# Editing a nanobody against an electron transfer flavoprotein domain protein

The target was an electron transfer flavoprotein alpha/beta-subunit N-terminal domain-containing protein, and the sequence used may be one domain of it. Its binding site comprised a strand, the preceding loop and neighbouring helices.

Target sequence: MELIALLTSNKQTWSQVSGLIKEGEWDNIIVLGTDEAKSFTAEKNFEFIKTDFDQRLVDLKQELQEKLKGKIKGTEVALTIASGNGKEHMALISAILSQPAGIRFTALTKDGIVFL

Starting nanobody (VHH) sequence: EVQLVESGGGLVQPGGSLTLSCAASGSTFSLYAMAWYRQAPGKKRELVAGIAKSGDSYYMDSVKGRFTISRDNAKNSVYLQMNSLRAEDTAVYYCAANKETEDDSYIRKLYWGQGTLVTVSS

In silico complex, binder last:
């Protein structure tokens, strides 16, 4: 299962995403982030894709759809909403569901990773 | 390819302080984001703190307010100042680096040091 995560300028949420990457068993990891998120680090290798989150919802969804084209190899991806806002999540979810792929929401809790 | 060497680990009592250093060579240090990771016995390696090439920093919640990451580009070095040390801070501490590229899409790979042991025990 692949993991897709957003990283924005709100660095308070970066440790949660780093923890999810550390604790999970991911076949591949895709991080969609701002230019500032190029400094983000996690213990496992991941693909970083620069994203302009300061766009209208429809334009952001279109960018995400194009940048994710051919990058989802399985039938289902794990998605965290620990980082990002409502517009960003709506755009990303819409972009993923425009492909033959499902979503499993995931979070890191004190008891480990949960799938919702 | 960047090469990283940590130093400054040792035995310290609870409540004590220690400064870790990491020296970089073999590449242009100012282009790299730097981080400290730690691995306690029987646990996965975890991020402690990171610092961008710009100097902006971030911390895991358990060390915020106690640890300070800093960099000195003239000395090709990154530091971790550890204050108010606790037994749970006992670990091998690793320096890590990733190049901040101008590319829009890339595979992010960390370069690792060999680690330095920190033991917090009375």
């Amino acid at each position: 299962m692949e993991l897709i995560a957003l990283l924005t300028s709100n660095k308070q949420t970066w440790s949660q995403v780093s923890g999810l990457i550390k604790e999970g068993e991911w076949d591949n990891i895709i991080v969609l982030g701002t230019d500032e998120a190029k400094s983000f680090t996690a213990e496992k290798n991941f693909e970083f894709i620069k994203t302009d989150f300061d766009q209208r919802l429809v334009d952001l969804k279109q960018e995400l759809q194009e940048k994710l084209k051919g990058k989802i190899k399985g039938t289902e991806v794990a998605l965290t909403i620990a980082s990002g806002n409502g517009k960003e999540h709506m755009a990303l979810i819409s972009a993923i569901l425009s492909q033959p792929a499902g979503i499993r929401f995931t979070a890191l809790t004190k008891d480990g990773i949960v799938f919702l | 390819e960047v090469q990283l060497v940590e130093s400054g680990g040792g035995l310290v009592q609870p409540g004590g302080s220690l400064t870790l250093s990491c020296a970089a060579s073999g590449s242009t240090f100012s282009l790299y984001a730097m981080a400290w990771y730690r691995q306690a016995p029987g646990k996965k390696r975890e991020l402690v703190a990171g610092i961008a090439k710009s100097g902006d920093s971030y911390y895991m919640d358990s060390v915020k307010g106690r640890f300070t990451i800093s960099r000195d580009n003239a000395k090709n070095s990154v530091y971790l100042q550890m204050n108010s040390l606790r037994a749970e801070d006992t670990a091998v501490y690793y320096c890590a680096a990733n190049k901040e590229t101008e590319d829009d899409s890339y595979i992010r790979k960390l370069y690792w040091g060999q680690g330095t042991l920190v033991t917090v025990s009375s």

Residues are numbered sequentially along each chain, not by an antibody scheme. All structures and outcomes were computed, and none was measured. Each design was made from, and compared with, the best one so far, called the working design.

## S105->T

S105, in the binder's CDR3, hydrogen-bonded to target E47. The predicted outcome of S105->T was no real change in binding, and serine was kept. Threonine rested against E47 without the hydrogen bond, apparently an even trade.

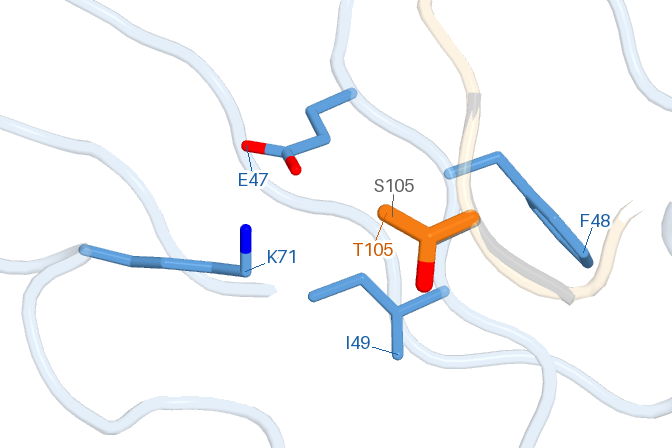
S105->T is shown with target E47, F48, I49 and K71, with the old side chain gray, the new one orange and target residues blue. The close-ups each come from a single predicted structure, whose polar contacts are dashed; the description keeps to bonds found in a majority of the models.

## Y106->Q

Binder Y106 lay against target K38 and F48 and shared a backbone hydrogen bond with F48. Introduced into the binder, Y106->Q compromised predicted affinity and was dropped. No reliable bound arrangement emerged. Glutamine can make the same backbone bond, so the missing aromatic ring was the likely cause.

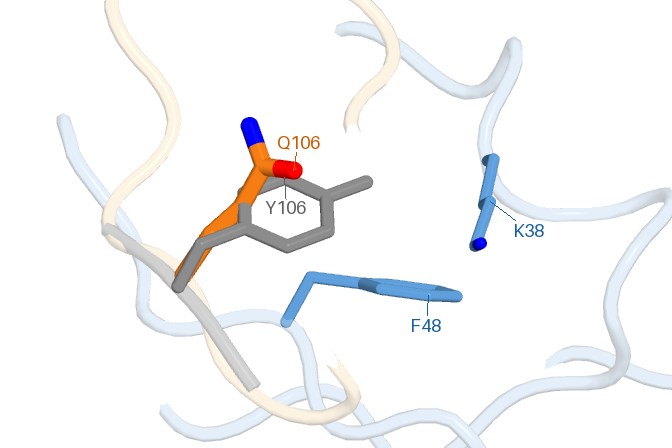
Y106->Q is shown with target K38 and F48.

## Y106->K

Y106->K replaced the same ring, beside target K38 and F48, with a flexible, positive side chain. Predicted affinity turned out lower, and tyrosine stayed. The binder again could not be placed with confidence; lysine lacks a flat packing surface and may also have been repelled by K38.

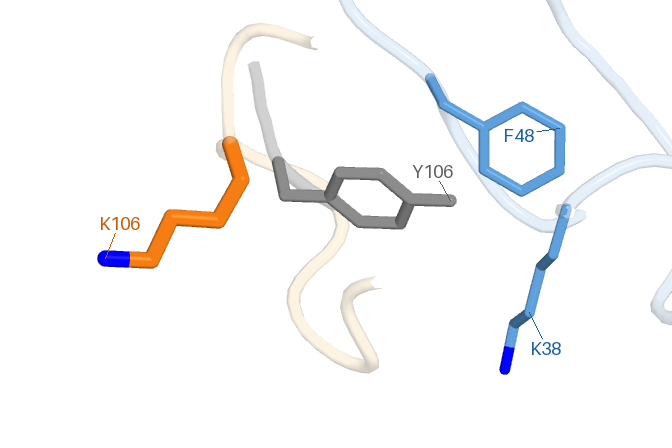
Y106->K is shown with target K38 and F48.

## D104->E

Binder D104 touched target K50 and paired with its backbone. For this binder, D104->E was predicted to be binding-neutral and was not adopted. Glutamate kept the backbone bond and formed a salt bridge with target K67. Binder E102 gained a bridge to target K38 while binder D103 and Y106 lost contacts there, so the changes may have cancelled.

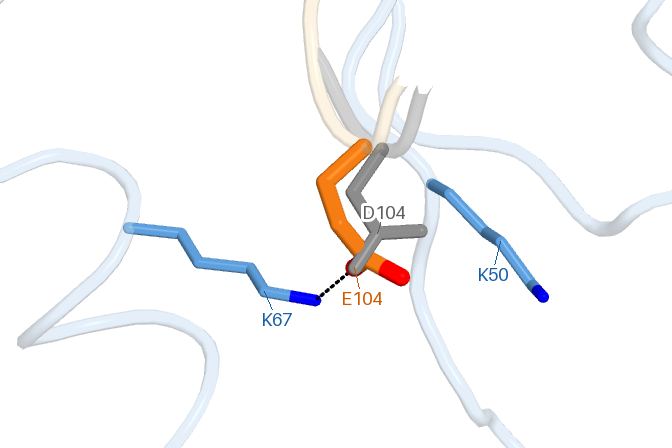
D104->E is shown with target K50 and K67.

## N98->E

N98, early in CDR3, hydrogen-bonded to the backbone of target K38. The outcome of N98->E was a large predicted loss of binding, and the edit was discarded. The complex was too uncertain to read, but glutamate cannot donate a side-chain hydrogen bond, and its charge would probably sit poorly near backbone carbonyls.

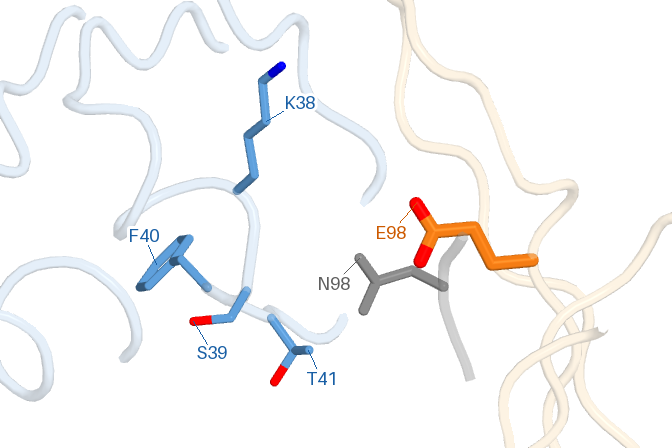
N98->E is shown with target K38, S39, F40 and T41.

## S57->P + E102->D + S105->T

Binder S57, in CDR2, grazed target K11; in CDR3, E102 grazed target K38 and S105 bonded to target E47. Introduced together, S57->P + E102->D + S105->T greatly improved predicted affinity and gave the new working design.

P57 and D102 remained marginal contacts, and T105 leaned on E47. Elsewhere, binder Y58 gained a bond to the backbone of target S39 and contact with F40, and binder M60 met target S15. Proline may have stiffened CDR2 and positioned Y58, but no single edit can be credited; S105->T alone had been neutral.

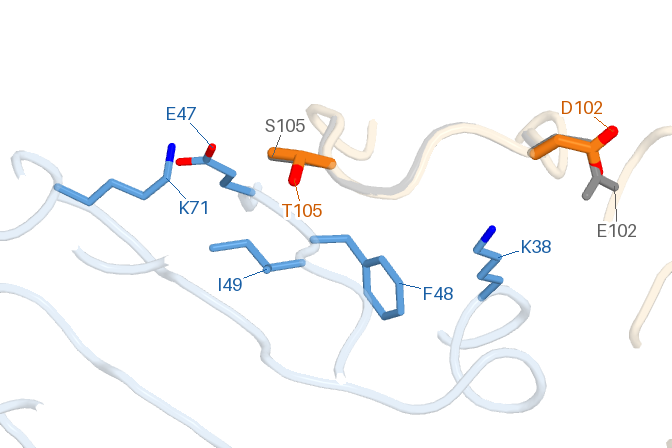
S105->T and E102->D are shown with target K38, E47, F48, I49 and K71.

## P57->E + D103->N + D104->S

Binder P57 lay just within reach of target K11, while the backbones of binder D103 and D104 bonded to target K38 and K50, respectively. Predicted affinity following P57->E + D103->N + D104->S turned out much lower, and the set was rejected. No dependable complex was obtained. Losing proline's rigidity, or two negative charges near target lysines, could have contributed.

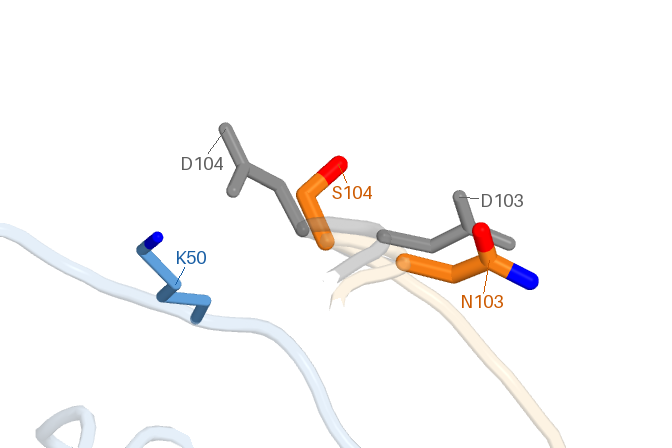
D104->S and D103->N are shown with target K50.

## A33->G + R108->N + L110->F

A33 in CDR1 touched target S39, and L110 in CDR3 touched target T41. Binder R108 bonded to the backbones of target K38 and F40, and both paired with and lay against F46. For this binder, A33->G + R108->N + L110->F hindered predicted binding and was not kept.

G33 hardly reached S39, and N108 retained only the F46 contacts. F110 spread over target T41, A42, K44 and F46, while binder Y37 lost its bonds to target A42 and E43. The larger ring may have crowded this loop, though the edits were not separated.

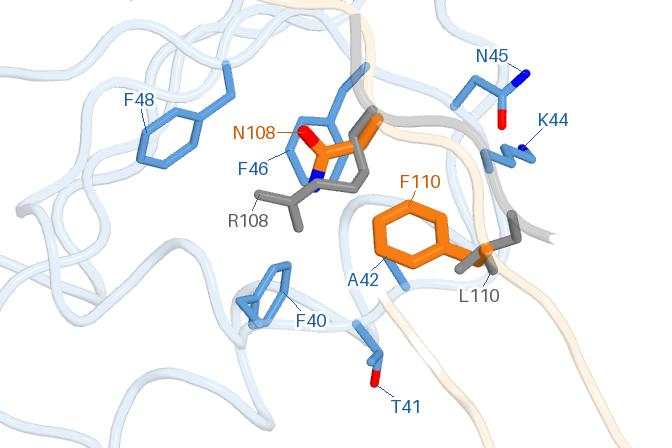
R108->N and L110->F are shown with target F40, T41, A42, K44, N45, F46 and F48.

## T101->D

Binder T101 bonded to target K38 through its backbone. The outcome of T101->D was a large loss of computed binding, so threonine stayed. That bond survived, but in the binder's framework Y37 lost contacts with target A42 and E43, and E46 lost packing against target K22. The local contacts did not explain the loss.

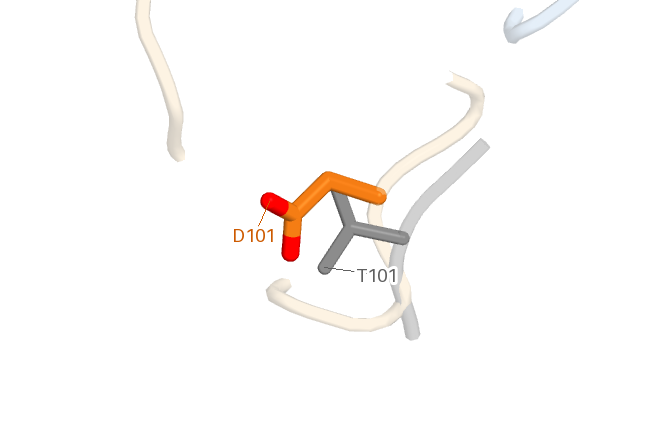
T101->D is shown, with no target residue close enough to be drawn.

## I107->F + R108->L + L110->I

Binder I107 lay against target E47, binder R108 engaged target K38, F40 and F46, and binder L110 touched target T41. Introduced together, I107->F + R108->L + L110->I severely compromised predicted affinity and were discarded. The binder found no convincing placement. Leucine cannot replace arginine's side-chain hydrogen bonds, although the altered shapes at 107 and 110 could equally have mattered.

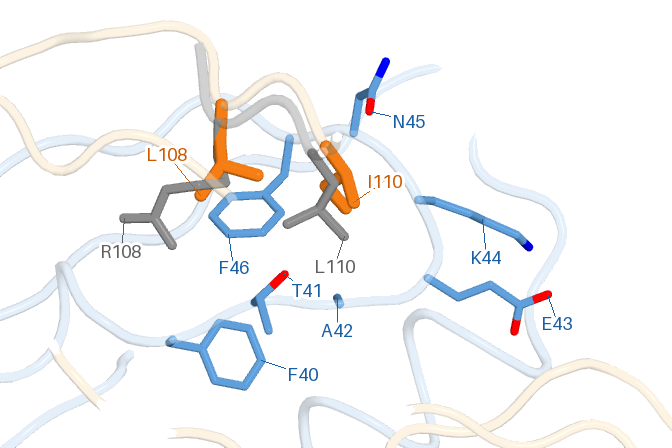
R108->L and L110->I are shown with target residues F40 through F46.

## N98->H

In the working design, N98 now only skimmed target K38, S39 and T41. Predicted affinity following N98->H turned out much higher, and the edit was carried forward. Histidine bonded to the K38 backbone and pressed against S39 and T41. Binder Y37 and L47 also closed onto T41, although binder Y58 and D61 lost some contacts. The ring probably filled a loose spot while offering a hydrogen-bond donor, which glutamate had lacked.

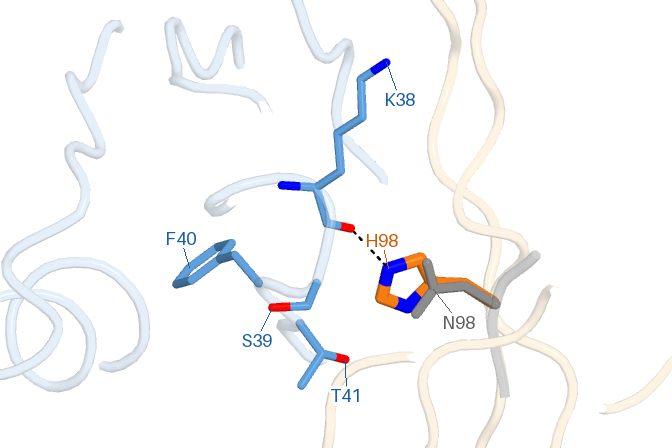
N98->H is shown with target K38, S39, F40 and T41.

## Y58->V

Y58, in CDR2, rested on target W14 and bonded to the backbone of target T41. For this binder, Y58->V strongly hindered predicted binding and was rejected. Valine made no stable target contact, and binder A33 and Y37 lost their hold on target S39 and T41. It was probably too short to span W14 and T41, and it has no hydroxyl.

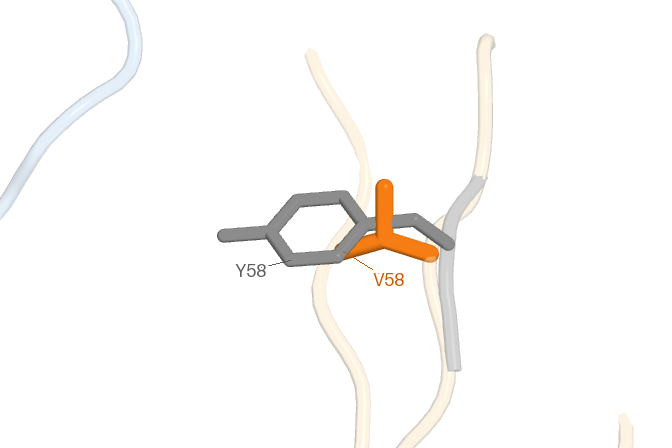
Y58->V is shown with the old binder laid onto the new pose and no target residue near enough to draw.

## Y106->R

Binder Y106 still lay against target K38 and F48. The outcome of Y106->R was a large predicted loss of binding, and tyrosine was retained. As with glutamine and lysine, no trustworthy complex resulted, suggesting that a flexible polar side chain could not stand in for the ring.

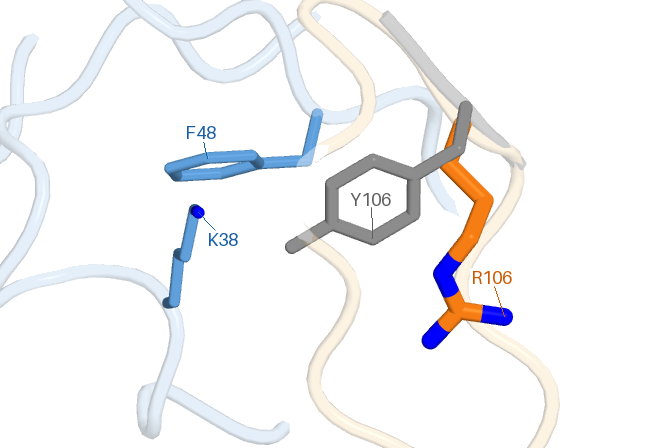
Y106->R is shown with target K38 and F48.

## L110->F

Binder L110 now only brushed target T41, A42, E43 and N45. Introduced alone, L110->F severely compromised predicted affinity and was dropped. The binding geometry was left uncertain. Light contact need not mean spare room, and the rigid ring may not have fitted beside the target loop.

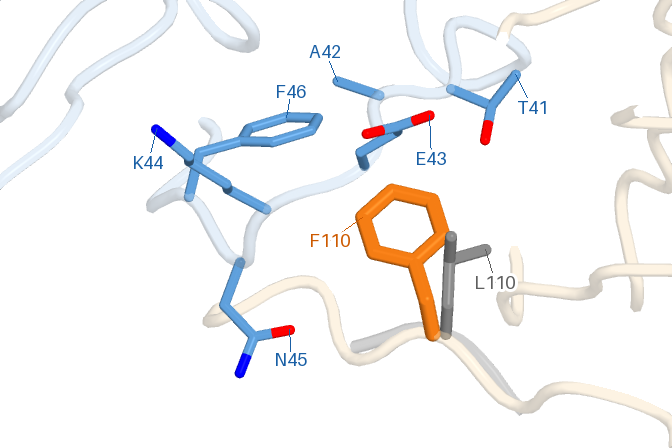
L110->F is shown with target residues T41 through F46.

## H98->L + D104->Q + I107->R

Binder H98 engaged target K38, S39 and T41, while binder D104 and I107 touched target K50 and E47, respectively. Modelled affinity following H98->L + D104->Q + I107->R turned out much lower, and the working design stood.

L98 kept only the T41 contact. Q104 preserved the K50 backbone bond and added a hydrogen bond to target K67, whereas R107 scarcely reached E47 despite its opposite charge. The losses at 98 and 107 were plausible causes, but neither was isolated.

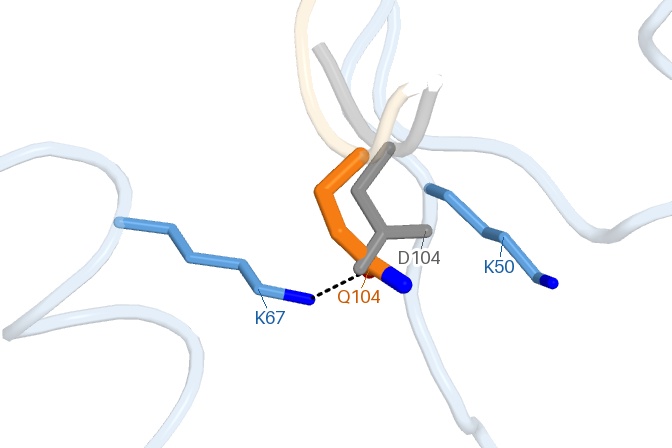
D104->Q is shown with target K50 and K67.

## R108->Q

Binder R108 now bonded to target T41 and the backbones of target A42 and K44, besides pairing with and touching F46. For this binder, R108->Q helped predicted binding and entered the working design.

Glutamine kept the A42, K44 and F46 interactions and lay against T41. Binder Y37, P57 and Y58 gained hydrogen bonds to target T41, K11 and S39, respectively, although binder H98 lost its bond to target K38 and some framework packing on T41 disappeared. Glutamine probably satisfied the loop's backbone with less bulk and no charge to bury.

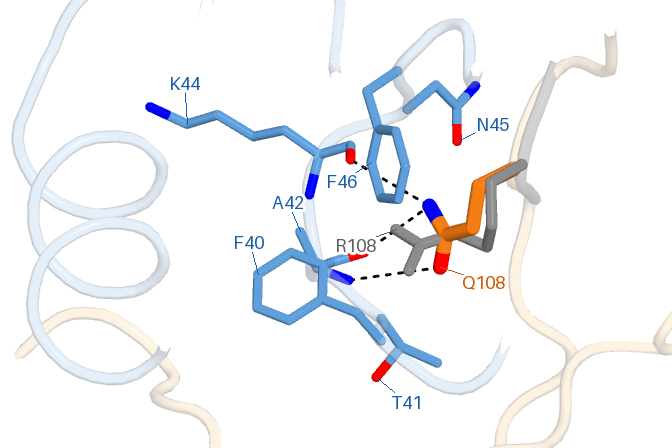
R108->Q is shown with target F40, T41, A42, K44, N45 and F46.

## D104->W

Binder D104 still touched target K50 and paired with its backbone. The outcome of D104->W was no real change in predicted binding, and aspartate stayed. Tryptophan kept the pairing and lay across target I49 and K67. Together with D104->E, this suggested that the backbone mattered more here than the side chain.

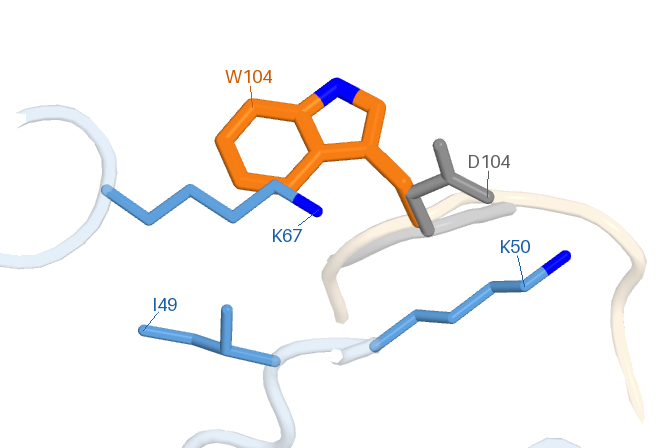
D104->W is shown with target I49, K50 and K67.

## D56->E + Y58->T + H98->W

In CDR2, D56 formed a salt bridge with target K11, and Y58 engaged target W14, S39, F40 and T41. Binder H98 lightly touched target K38 and T41. Introduced together, D56->E + Y58->T + H98->W severely compromised computed affinity and were rejected.

Neither E56 nor T58 held a lasting contact, W98 rested on T41, and binder Y37 lost its bonds to T41. The resemblance to Y58->V suggested that removing the tyrosine contributed.

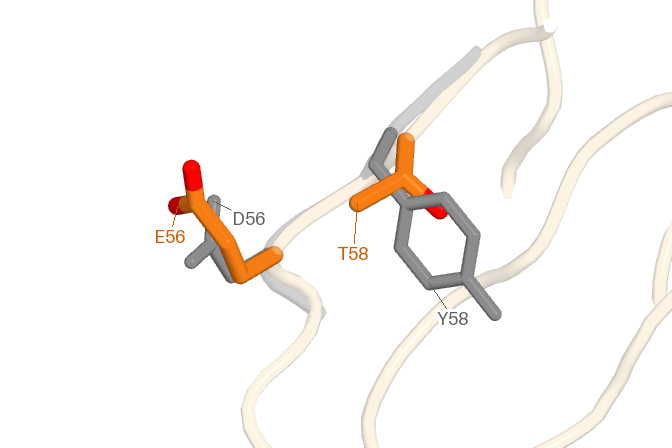
Y58->T and D56->E are shown with the old binder laid onto the new pose and no target residue near enough to draw.

## P57->G + T101->Y + Q108->N

The backbones of binder P57 and T101 bonded to target K11 and K38, and binder Q108 engaged target T41, A42, K44 and F46. Predicted affinity following P57->G + T101->Y + Q108->N turned out much lower, and the set was discarded.

G57 lost K11, Y101 kept its backbone bond, and N108 again held only F46. Asparagine was probably too short to reach the loop, and glycine may have loosened CDR2, but their shares were unresolved.

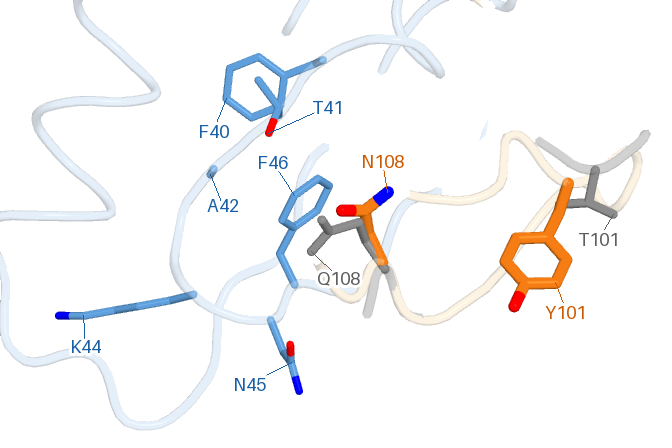
Q108->N and T101->Y are shown with target F40, T41, A42, K44, N45 and F46.

## S57->P + N98->H + E102->D + S105->T + R108->Q

The best design overall carried these five edits. It was predicted to bind far better than the starting nanobody, and its interface was modelled with confidence.

Final sequence: EVQLVESGGGLVQPGGSLTLSCAASGSTFSLYAMAWYRQAPGKKRELVAGIAKSGDPYYMDSVKGRFTISRDNAKNSVYLQMNSLRAEDTAVYYCAAHKETDDDTYIQKLYWGQGTLVTVSS

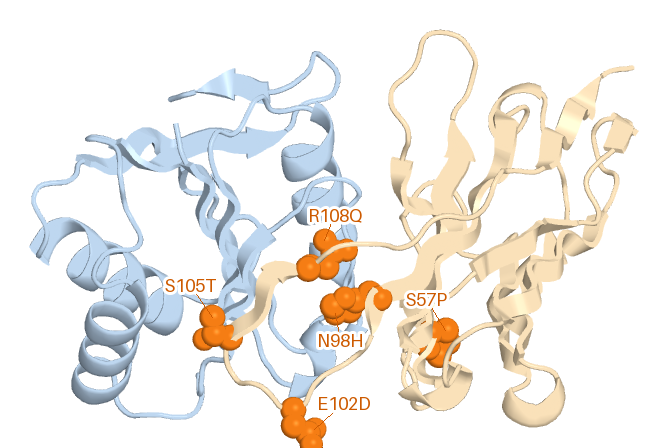
The whole final complex is shown with the target pale blue, the binder pale orange and side chains that differ from the start as orange spheres.

## What the target wants from a binder

The predictions favored a CDR3 that paired with the target strand, joining the backbones of binder 104, 106 and 108 to target K50, F48 and F46. They favored tyrosine at binder 106 against target K38 and F48, histidine at 98 near target K38 and T41, and glutamine at 108 to reach the loop's backbone. In CDR2, the preferred arrangement had Y58 spanning target W14 and T41, with D56 bridging to target K11. Binder P57, D102 and T105 were favored as a group. Framework Y37 held the target loop, and framework K44, R45 and E46 met opposite charges, although none of these four was edited.

Binder positions 104 and 105 tolerated the single edits tried, without predicted gain. The predictions argued against replacing the tyrosines at 58 and 106 with small or flexible residues, placing an acid at 98 or 101, or putting phenylalanine at 110. Asparagine and leucine at 108 also fared poorly, though they were tried only alongside other edits.